User: How does an antibody Fv grip a site where greasy methionine, leucine, valine and proline side chains lie beside acidic ones? The target is a bacterial carrier domain-containing protein.

Target: MLTHDEVVTRLCELLTPFKKEGVILESNTQLVADLGLDSMQVMELLSTIEDEFDISVPLNIVPEVRTVHDLADRISKLVVPAS

Starting Fv: VH: EVQLVESGGGLVQPGGSLRLSCAASGFTLRLGETNWVRQAPGKGLEWVGEIKKKGSSDTTHYAESVKGRFTISRDDSKNSLYLQMNSLKTEDTAVYYCAREVWPLDSSTGVWDSKFPWGQGTTVTVSS VL: DIVMTQTPLSLSVTPGQPASISCKSSQSVVNPFGVAYLNWVLQKPGQSPQRLIYEVSNRDSGVPDRFSGSGSGTDFTLKISRVEAEDVGVYYCMQTLEGYTFGQGTKLEIK

Predicted structure:
Amino acid sequence: MLTHDEVVTRLCELLTPFKKEGVILESNTQLVADLGLDSMQVMELLSTIEDEFDISVPLNIVPEVRTVHDLADRISKLVVPAS
Amino acid sequence: EVQLVESGGGLVQPGGSLRLSCAASGFTLRLGETNWVRQAPGKGLEWVGEIKKKGSSDTTHYAESVKGRFTISRDDSKNSLYLQMNSLKTEDTAVYYCAREVWPLDSSTGVWDSKFPWGQGTTVTVSS
Amino acid sequence: DIVMTQTPLSLSVTPGQPASISCKSSQSVVNPFGVAYLNWVLQKPGQSPQRLIYEVSNRDSGVPDRFSGSGSGTDFTLKISRVEAEDVGVYYCMQTLEGYTFGQGTKLEIK
Repeated sequence: MLTHDEVVTRLCELLTPFKKEGVILESNTQLVADLGLDSMQVMELLSTIEDEFDISVPLNIVPEVRTVHDLADRISKLVVPAS
Repeated sequence: EVQLVESGGGLVQPGGSLRLSCAASGFTLRLGETNWVRQAPGKGLEWVGEIKKKGSSDTTHYAESVKGRFTISRDDSKNSLYLQMNSLKTEDTAVYYCAREVWPLDSSTGVWDSKFPWGQGTTVTVSS
Repeated sequence: DIVMTQTPLSLSVTPGQPASISCKSSQSVVNPFGVAYLNWVLQKPGQSPQRLIYEVSNRDSGVPDRFSGSGSGTDFTLKISRVEAEDVGVYYCMQTLEGYTFGQGTKLEIK
């Protein structure tokens, strides 16, 4: 069972290719404002997350996800069994 | 601009086969789920099936009325969806649409806005 | 399968008067984040369907504010506060949680 912090760590690893010089990847990093991701890059990130965590990510999360923390929160709920 | 365009419809005899295509532009079909929906003459909308990503692979699901006869596939290099229809019946006569939800980001406003493109439809007529 | 039951199947409305369409799902259409995947779709004569409302109450871009959606649980409603001539067509409720399933459609006509 992955903790929220473990999910954040793995997301930061997946975000390394988008890291700009001088930007620190951490929980409060903003996907669009800090990393400058466009629509296609966010969708590719979601595809990579689906592969990494073996899940299906509902696309309607995108308006609710601004930071790595927001994204990790959504992913954590998708990997937790509903039992 | 997000867009879906269907093609490949035509006249075919019962028992025949036909392959429909759906080309997407402005977004990638690999992400999320994409659906075939049909409408028989004078009737309502009927779901045919879907393809969606699960982990690193795809899953497909079909309406009971077409299961075993229809197959959905996706070619990511062409950003296109296909519906292979085999063992066609007169009941399969319909306009066929591809449709899905997309979530474009407006780069000028930073706002995600839901869109739901439908193609113009392609007509399949199954009759002897 | 999730069955969508729509009432009425036909409406004849005087221009400027309100209209209301009901939709009931046979089971929950809610995703793991509490979002209900209930949509309203309009098909005008001779056209492809177009979505009007998603997630119960959100209007698509360009949809007039006289259209509103509401609902909870398995019961959903589309309202048109003042029907106009351009509103004629067939309205479908559509769930998108598990495949797509549609109500039977409600034909809206101007009398």

Advisor: It must cover nonpolar surface without stranding charges away from water. Nothing here is measured in a lab: structures and outcomes alike come from a model's predictions. H: and L: mark the binder's heavy and light chains, and target residues have no prefix. Numbering runs sequentially along each chain.

User: Verdict on threonine in place of H:Arg30, with valine in place of H:Leu105?

Advisor: Strongly detrimental, as predicted against the start. In the starting design, H:Arg30 in CDR-H1 hydrogen-bonds to Ser47, and H:Leu105 in CDR-H3 rests against Asp38 and Ser39. The shorter replacements may not reach, but the variant cannot be placed reliably, and neither swap can be blamed alone. The start remains the parent sequence, the best so far.

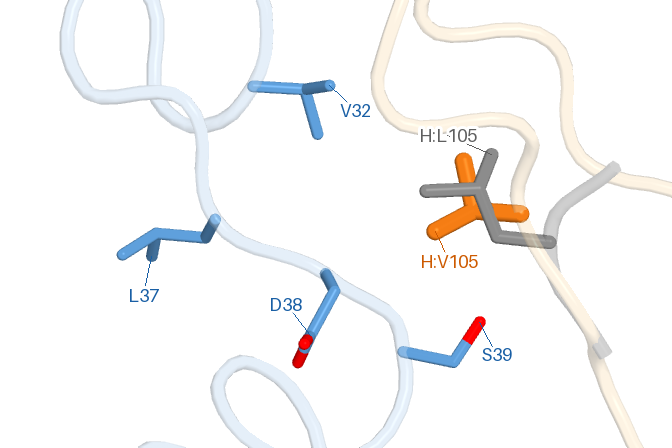
Valine in place of H:Leu105 near Val32, Leu37, Asp38 and Ser39, with the old side chain gray, the new one orange and target residues blue. The close-ups each come from a single predicted structure, whose polar contacts are dashed; the discussion ignores those that don't recur across predictions.

User: Does the variant with arginine in place of H:Lys52 hold the target more tightly?

Advisor: Seemingly yes, by prediction, and it becomes the parent sequence. Neither residue at this CDR-H2 position keeps a steady contact with the target, so direct contacts don't explain the gain.

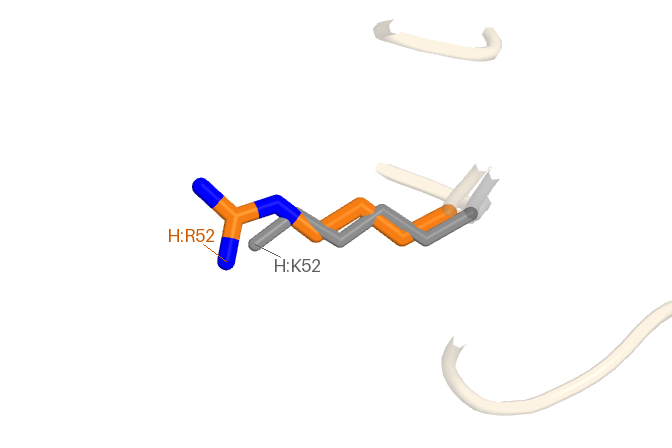
Arginine in place of H:Lys52, with no target residue near enough to draw.

User: True or false: with lysine in place of H:Ser56, the binder no longer binds as well as the parent sequence.

Advisor: False; predicted binding is about equal, so serine stays. This CDR-H2 serine only grazes Asp51. Lysine lies against it but forms no salt bridge, despite their opposite charges.

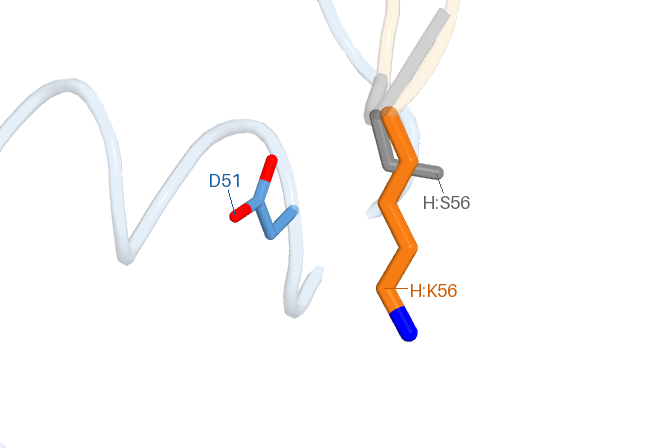
Lysine in place of H:Ser56, beside Asp51.

User: Tell me whether leucine in place of H:Trp103 improves affinity.

Advisor: No, predicted affinity drops sharply, and tryptophan stays. Its broad ring, in CDR-H3, covers Leu59, Asn60, Val62 and Pro63; leucine keeps the nonpolar partners but misses Asn60. H:Leu31 also loses Ser47 and L:Phe33 loses Pro58, suggesting that the fit shifts across both chains.

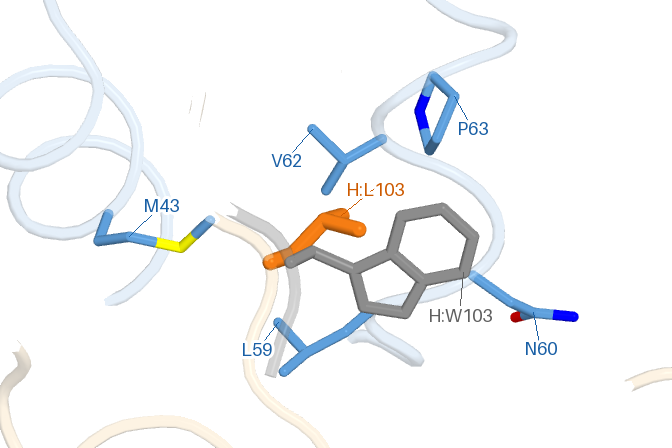
Leucine in place of H:Trp103, with Met43, Leu59, Asn60, Val62 and Pro63.

User: Comment on whether alanine in place of H:Arg30 favours or disfavours binding.

Advisor: It strongly disfavours modelled binding and is dropped. Alanine's methyl group cannot replace the hydrogen bond to Ser47. H:Leu31 trades Ser47 and Leu59 for Glu44, and H:Lys53 loses its bond to the Ser47 backbone. A long polar side chain here may help seat its neighbours.

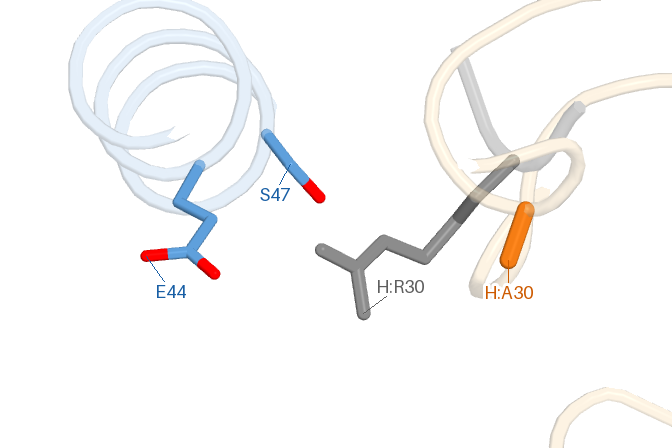
Alanine in place of H:Arg30, near Glu44 and Ser47.

User: Verdict on methionine in place of H:Trp103?

Advisor: Detrimental in the prediction, so it isn't kept. Flexible methionine still meets Leu59, Val62 and Pro63, but not Asn60. L:Val35 now touches Asn60, while L:Glu55 loses its hydrogen bond there. Being nonpolar is apparently not enough to replace the ring.

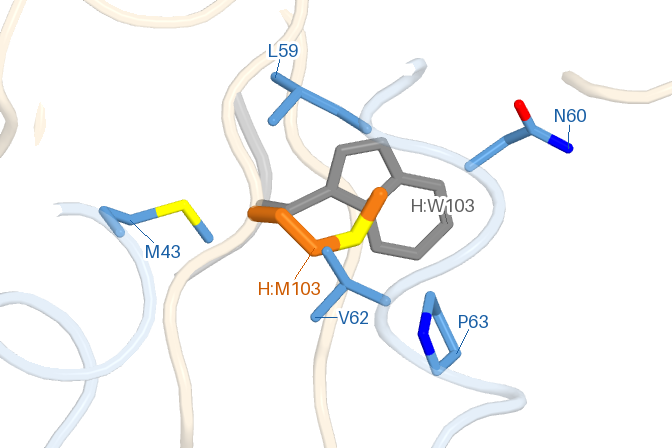
Methionine in place of H:Trp103, with Met43, Leu59, Asn60, Val62 and Pro63.

User: Does the variant with glutamate in place of L:Asn31 hold on more tightly?

Advisor: Seemingly not; its predicted grip loosens, and asparagine stays. Both residues merely brush Pro58 and Asn60 from CDR-L1. Elsewhere H:Leu31 loses Leu59, but the local contacts offer no clear cause.

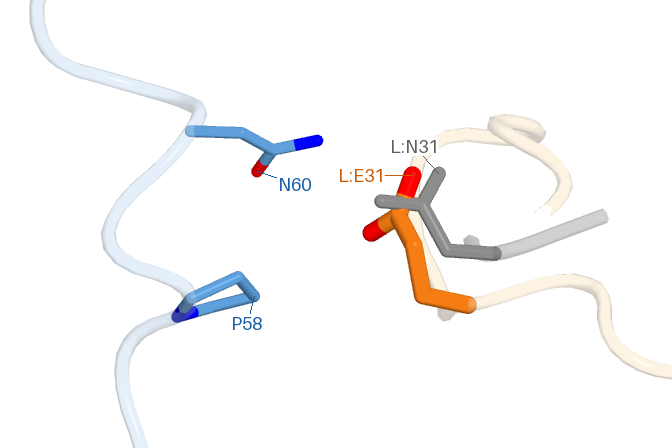
Glutamate in place of L:Asn31, near Pro58 and Asn60.

User: True or false: with isoleucine in place of H:Leu31 and leucine in place of H:Trp112, the binder no longer binds as well as the parent sequence.

Advisor: True; it is predicted to bind far less well, and both swaps are dropped. In the parent sequence, H:Leu31 sits against Met43, Leu46, Ser47, Glu50 and Leu59, while H:Trp112 in CDR-H3 covers Ser39, Val42, Met43, Val62 and Pro63. No dependable arrangement emerges for the variant. Altered branching or the missing ring could spoil this largely nonpolar fit, but their effects can't be separated.

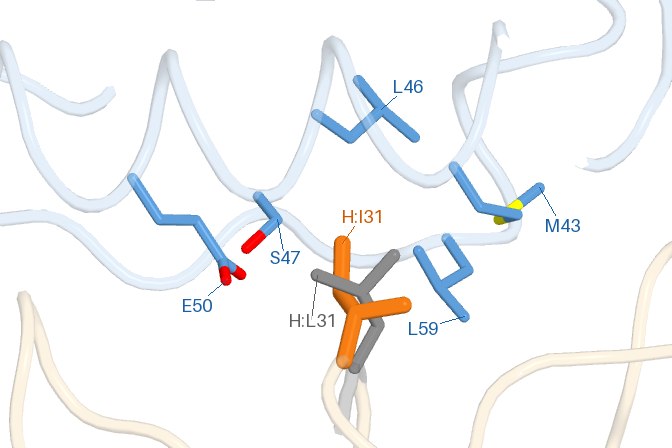
Isoleucine in place of H:Leu31, with Met43, Leu46, Ser47, Glu50 and Leu59.

User: Tell me whether lysine in place of H:Arg30, with valine in place of H:Leu31, improves affinity.

Advisor: Yes, computed affinity improves, making this the parent sequence. Lysine gives up arginine's hydrogen bond to Ser47 but still lies against it, and forms a salt bridge with Glu44. Valine keeps Met43, Leu46, Ser47 and Leu59 while leaving charged Glu50, and H:Thr28 gains contact with Met43. Charge pairing beside a compact nonpolar group plausibly suits this helix, though the credit belongs to the pair.

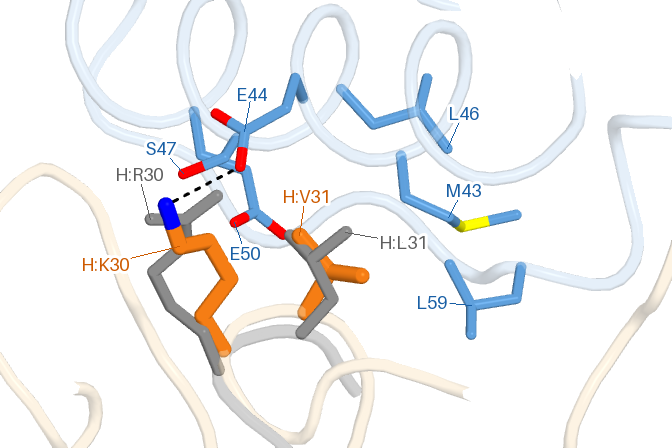
Lysine in place of H:Arg30 and valine in place of H:Leu31, with Met43, Glu44, Leu46, Ser47, Glu50 and Leu59.

User: Comment on whether threonine in place of L:Tyr37 favours or disfavours binding.

Advisor: It does neither in the model, so tyrosine stays. This CDR-L1 tyrosine leans on Asn60 and hydrogen-bonds to it, whereas threonine makes no lasting contact. That bond may be worth little more than the bonds to water it replaces.

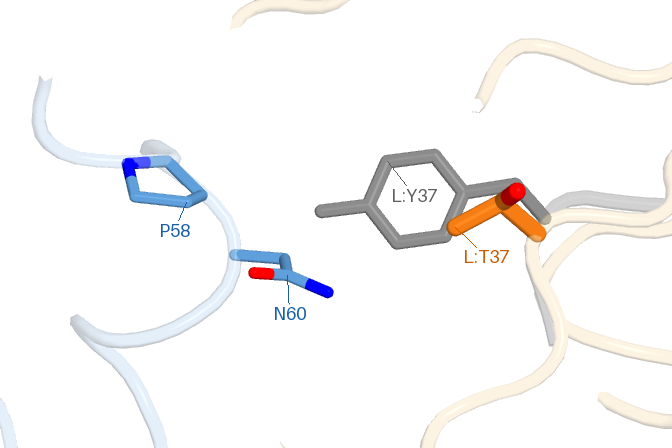
Threonine in place of L:Tyr37, near Pro58 and Asn60.

User: Verdict on glutamine in place of H:Pro104?

Advisor: Beneficial, by prediction, and it joins the parent sequence. Both residues only skim Ser39, and H:Leu105 loses Asp38, so contacts don't account for the gain. Removing proline's backbone constraint might let CDR-H3 settle more comfortably.

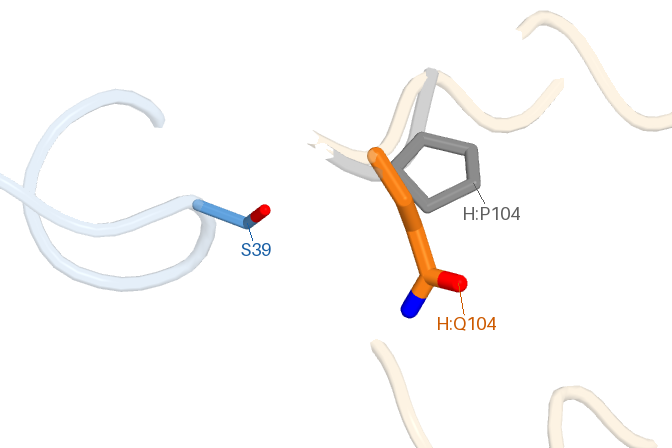
Glutamine in place of H:Pro104, beside Ser39.

User: On this parent sequence, does lysine in place of H:Ser56 give a tighter hold?

Advisor: Seemingly not; the predicted grip stays similar, and serine remains. Lysine again turns a glancing touch on Asp51 into fuller contact without a salt bridge.

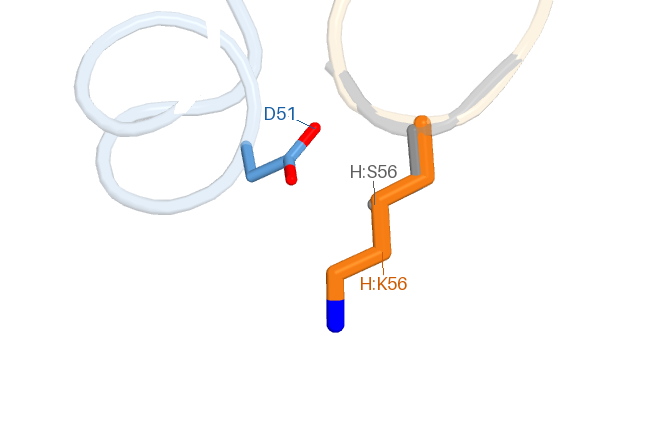
Lysine in place of H:Ser56, next to Asp51.

User: True or false: with serine in place of H:Trp103, the binder no longer binds as well as the parent sequence.

Advisor: True; it is expected to bind less well, so tryptophan stays. Serine hydrogen-bonds to the Leu59 backbone but gives up the packing against Leu59, Asn60, Val62 and Pro63. Leucine costs more, albeit in an earlier parent sequence, so size alone doesn't explain the losses here.

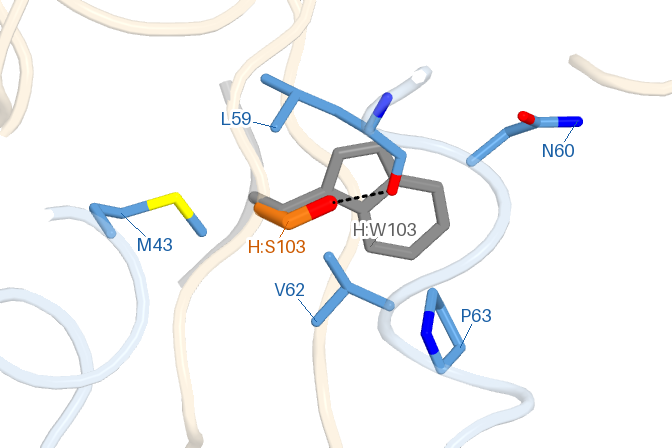
Serine in place of H:Trp103, with Met43, Leu59, Asn60, Val62 and Pro63.

User: Tell me whether aspartate in place of L:Asn31 improves affinity.

Advisor: No, predicted affinity is steady, and the swap isn't kept. The faint touch on Asn60 disappears, L:Phe33 loses Ile61, and L:Tyr37 stops leaning on Asn60, while H:Arg52 gains the target's Ser56. These shifts may offset each other. Negative charge alone seems unlikely to explain glutamate's loss at this position.

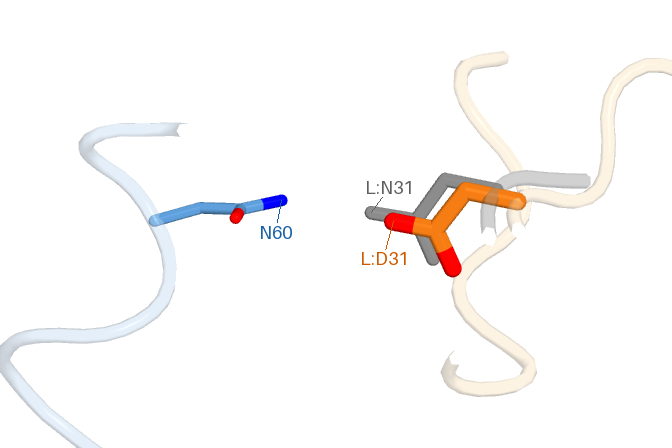
Aspartate in place of L:Asn31, near Asn60.

User: Comment on whether leucine in place of L:Tyr37 favours or disfavours binding.

Advisor: Neither, as modelled, and the parent sequence stands. Leucine cannot make tyrosine's hydrogen bond and scarcely reaches Asn60. As with threonine, that interaction appears dispensable.

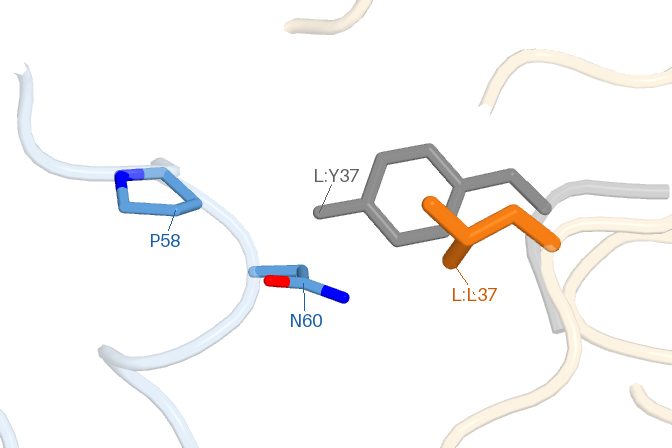
Leucine in place of L:Tyr37, near Pro58 and Asn60.

User: Which design is best overall, and what does this target want?

Advisor: The best carries H:Lys30, H:Val31, H:Arg52 and H:Gln104. Its interface is modelled with confidence, and it is predicted to bind far better than the start.

Final Fv: VH: EVQLVESGGGLVQPGGSLRLSCAASGFTLKVGETNWVRQAPGKGLEWVGEIRKKGSSDTTHYAESVKGRFTISRDDSKNSLYLQMNSLKTEDTAVYYCAREVWQLDSSTGVWDSKFPWGQGTTVTVSS VL: DIVMTQTPLSLSVTPGQPASISCKSSQSVVNPFGVAYLNWVLQKPGQSPQRLIYEVSNRDSGVPDRFSGSGSGTDFTLKISRVEAEDVGVYYCMQTLEGYTFGQGTKLEIK

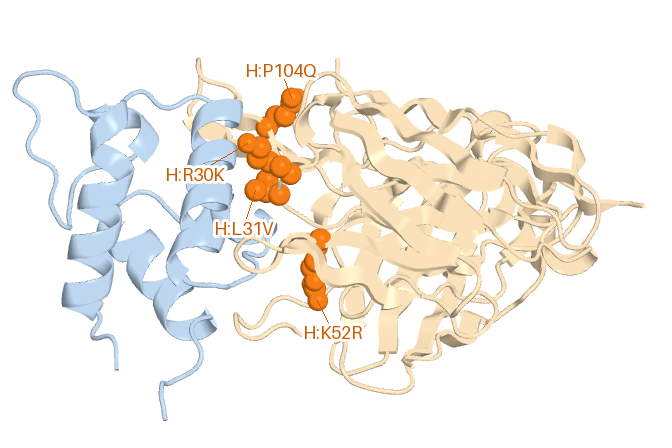
The whole final complex, with the target pale blue, the binder pale orange and side chains that differ from the start as orange spheres.

The predictions favour broad aromatic cover over the nonpolar patch around Leu59, Val62 and Pro63. H:Trp103 is the clearest case, beating every replacement tried. H:Trp112 lies alongside, though it is only changed in a pair. L:Phe33, never varied, covers Pro58, Ile61, Arg74, Lys77 and Leu78.

Along the acidic helix, they favour long, positive side chains beside compact nonpolar ones: H:Lys30 pairs with Glu44, the unvaried H:Lys53 pairs with Glu50 and Asp51, and H:Val31 sits against Met43 and Leu46. They also prefer H:Arg52 and H:Gln104, which have little direct contact.

L:Tyr37 tolerates threonine or leucine, and lysine adds nothing evident at H:Ser56. The predictions argue against leucine, methionine or serine in place of H:Trp103, alanine at heavy position 30, and glutamate in place of L:Asn31, as well as pairing H:Thr30 with H:Val105 or H:Ile31 with H:Leu112.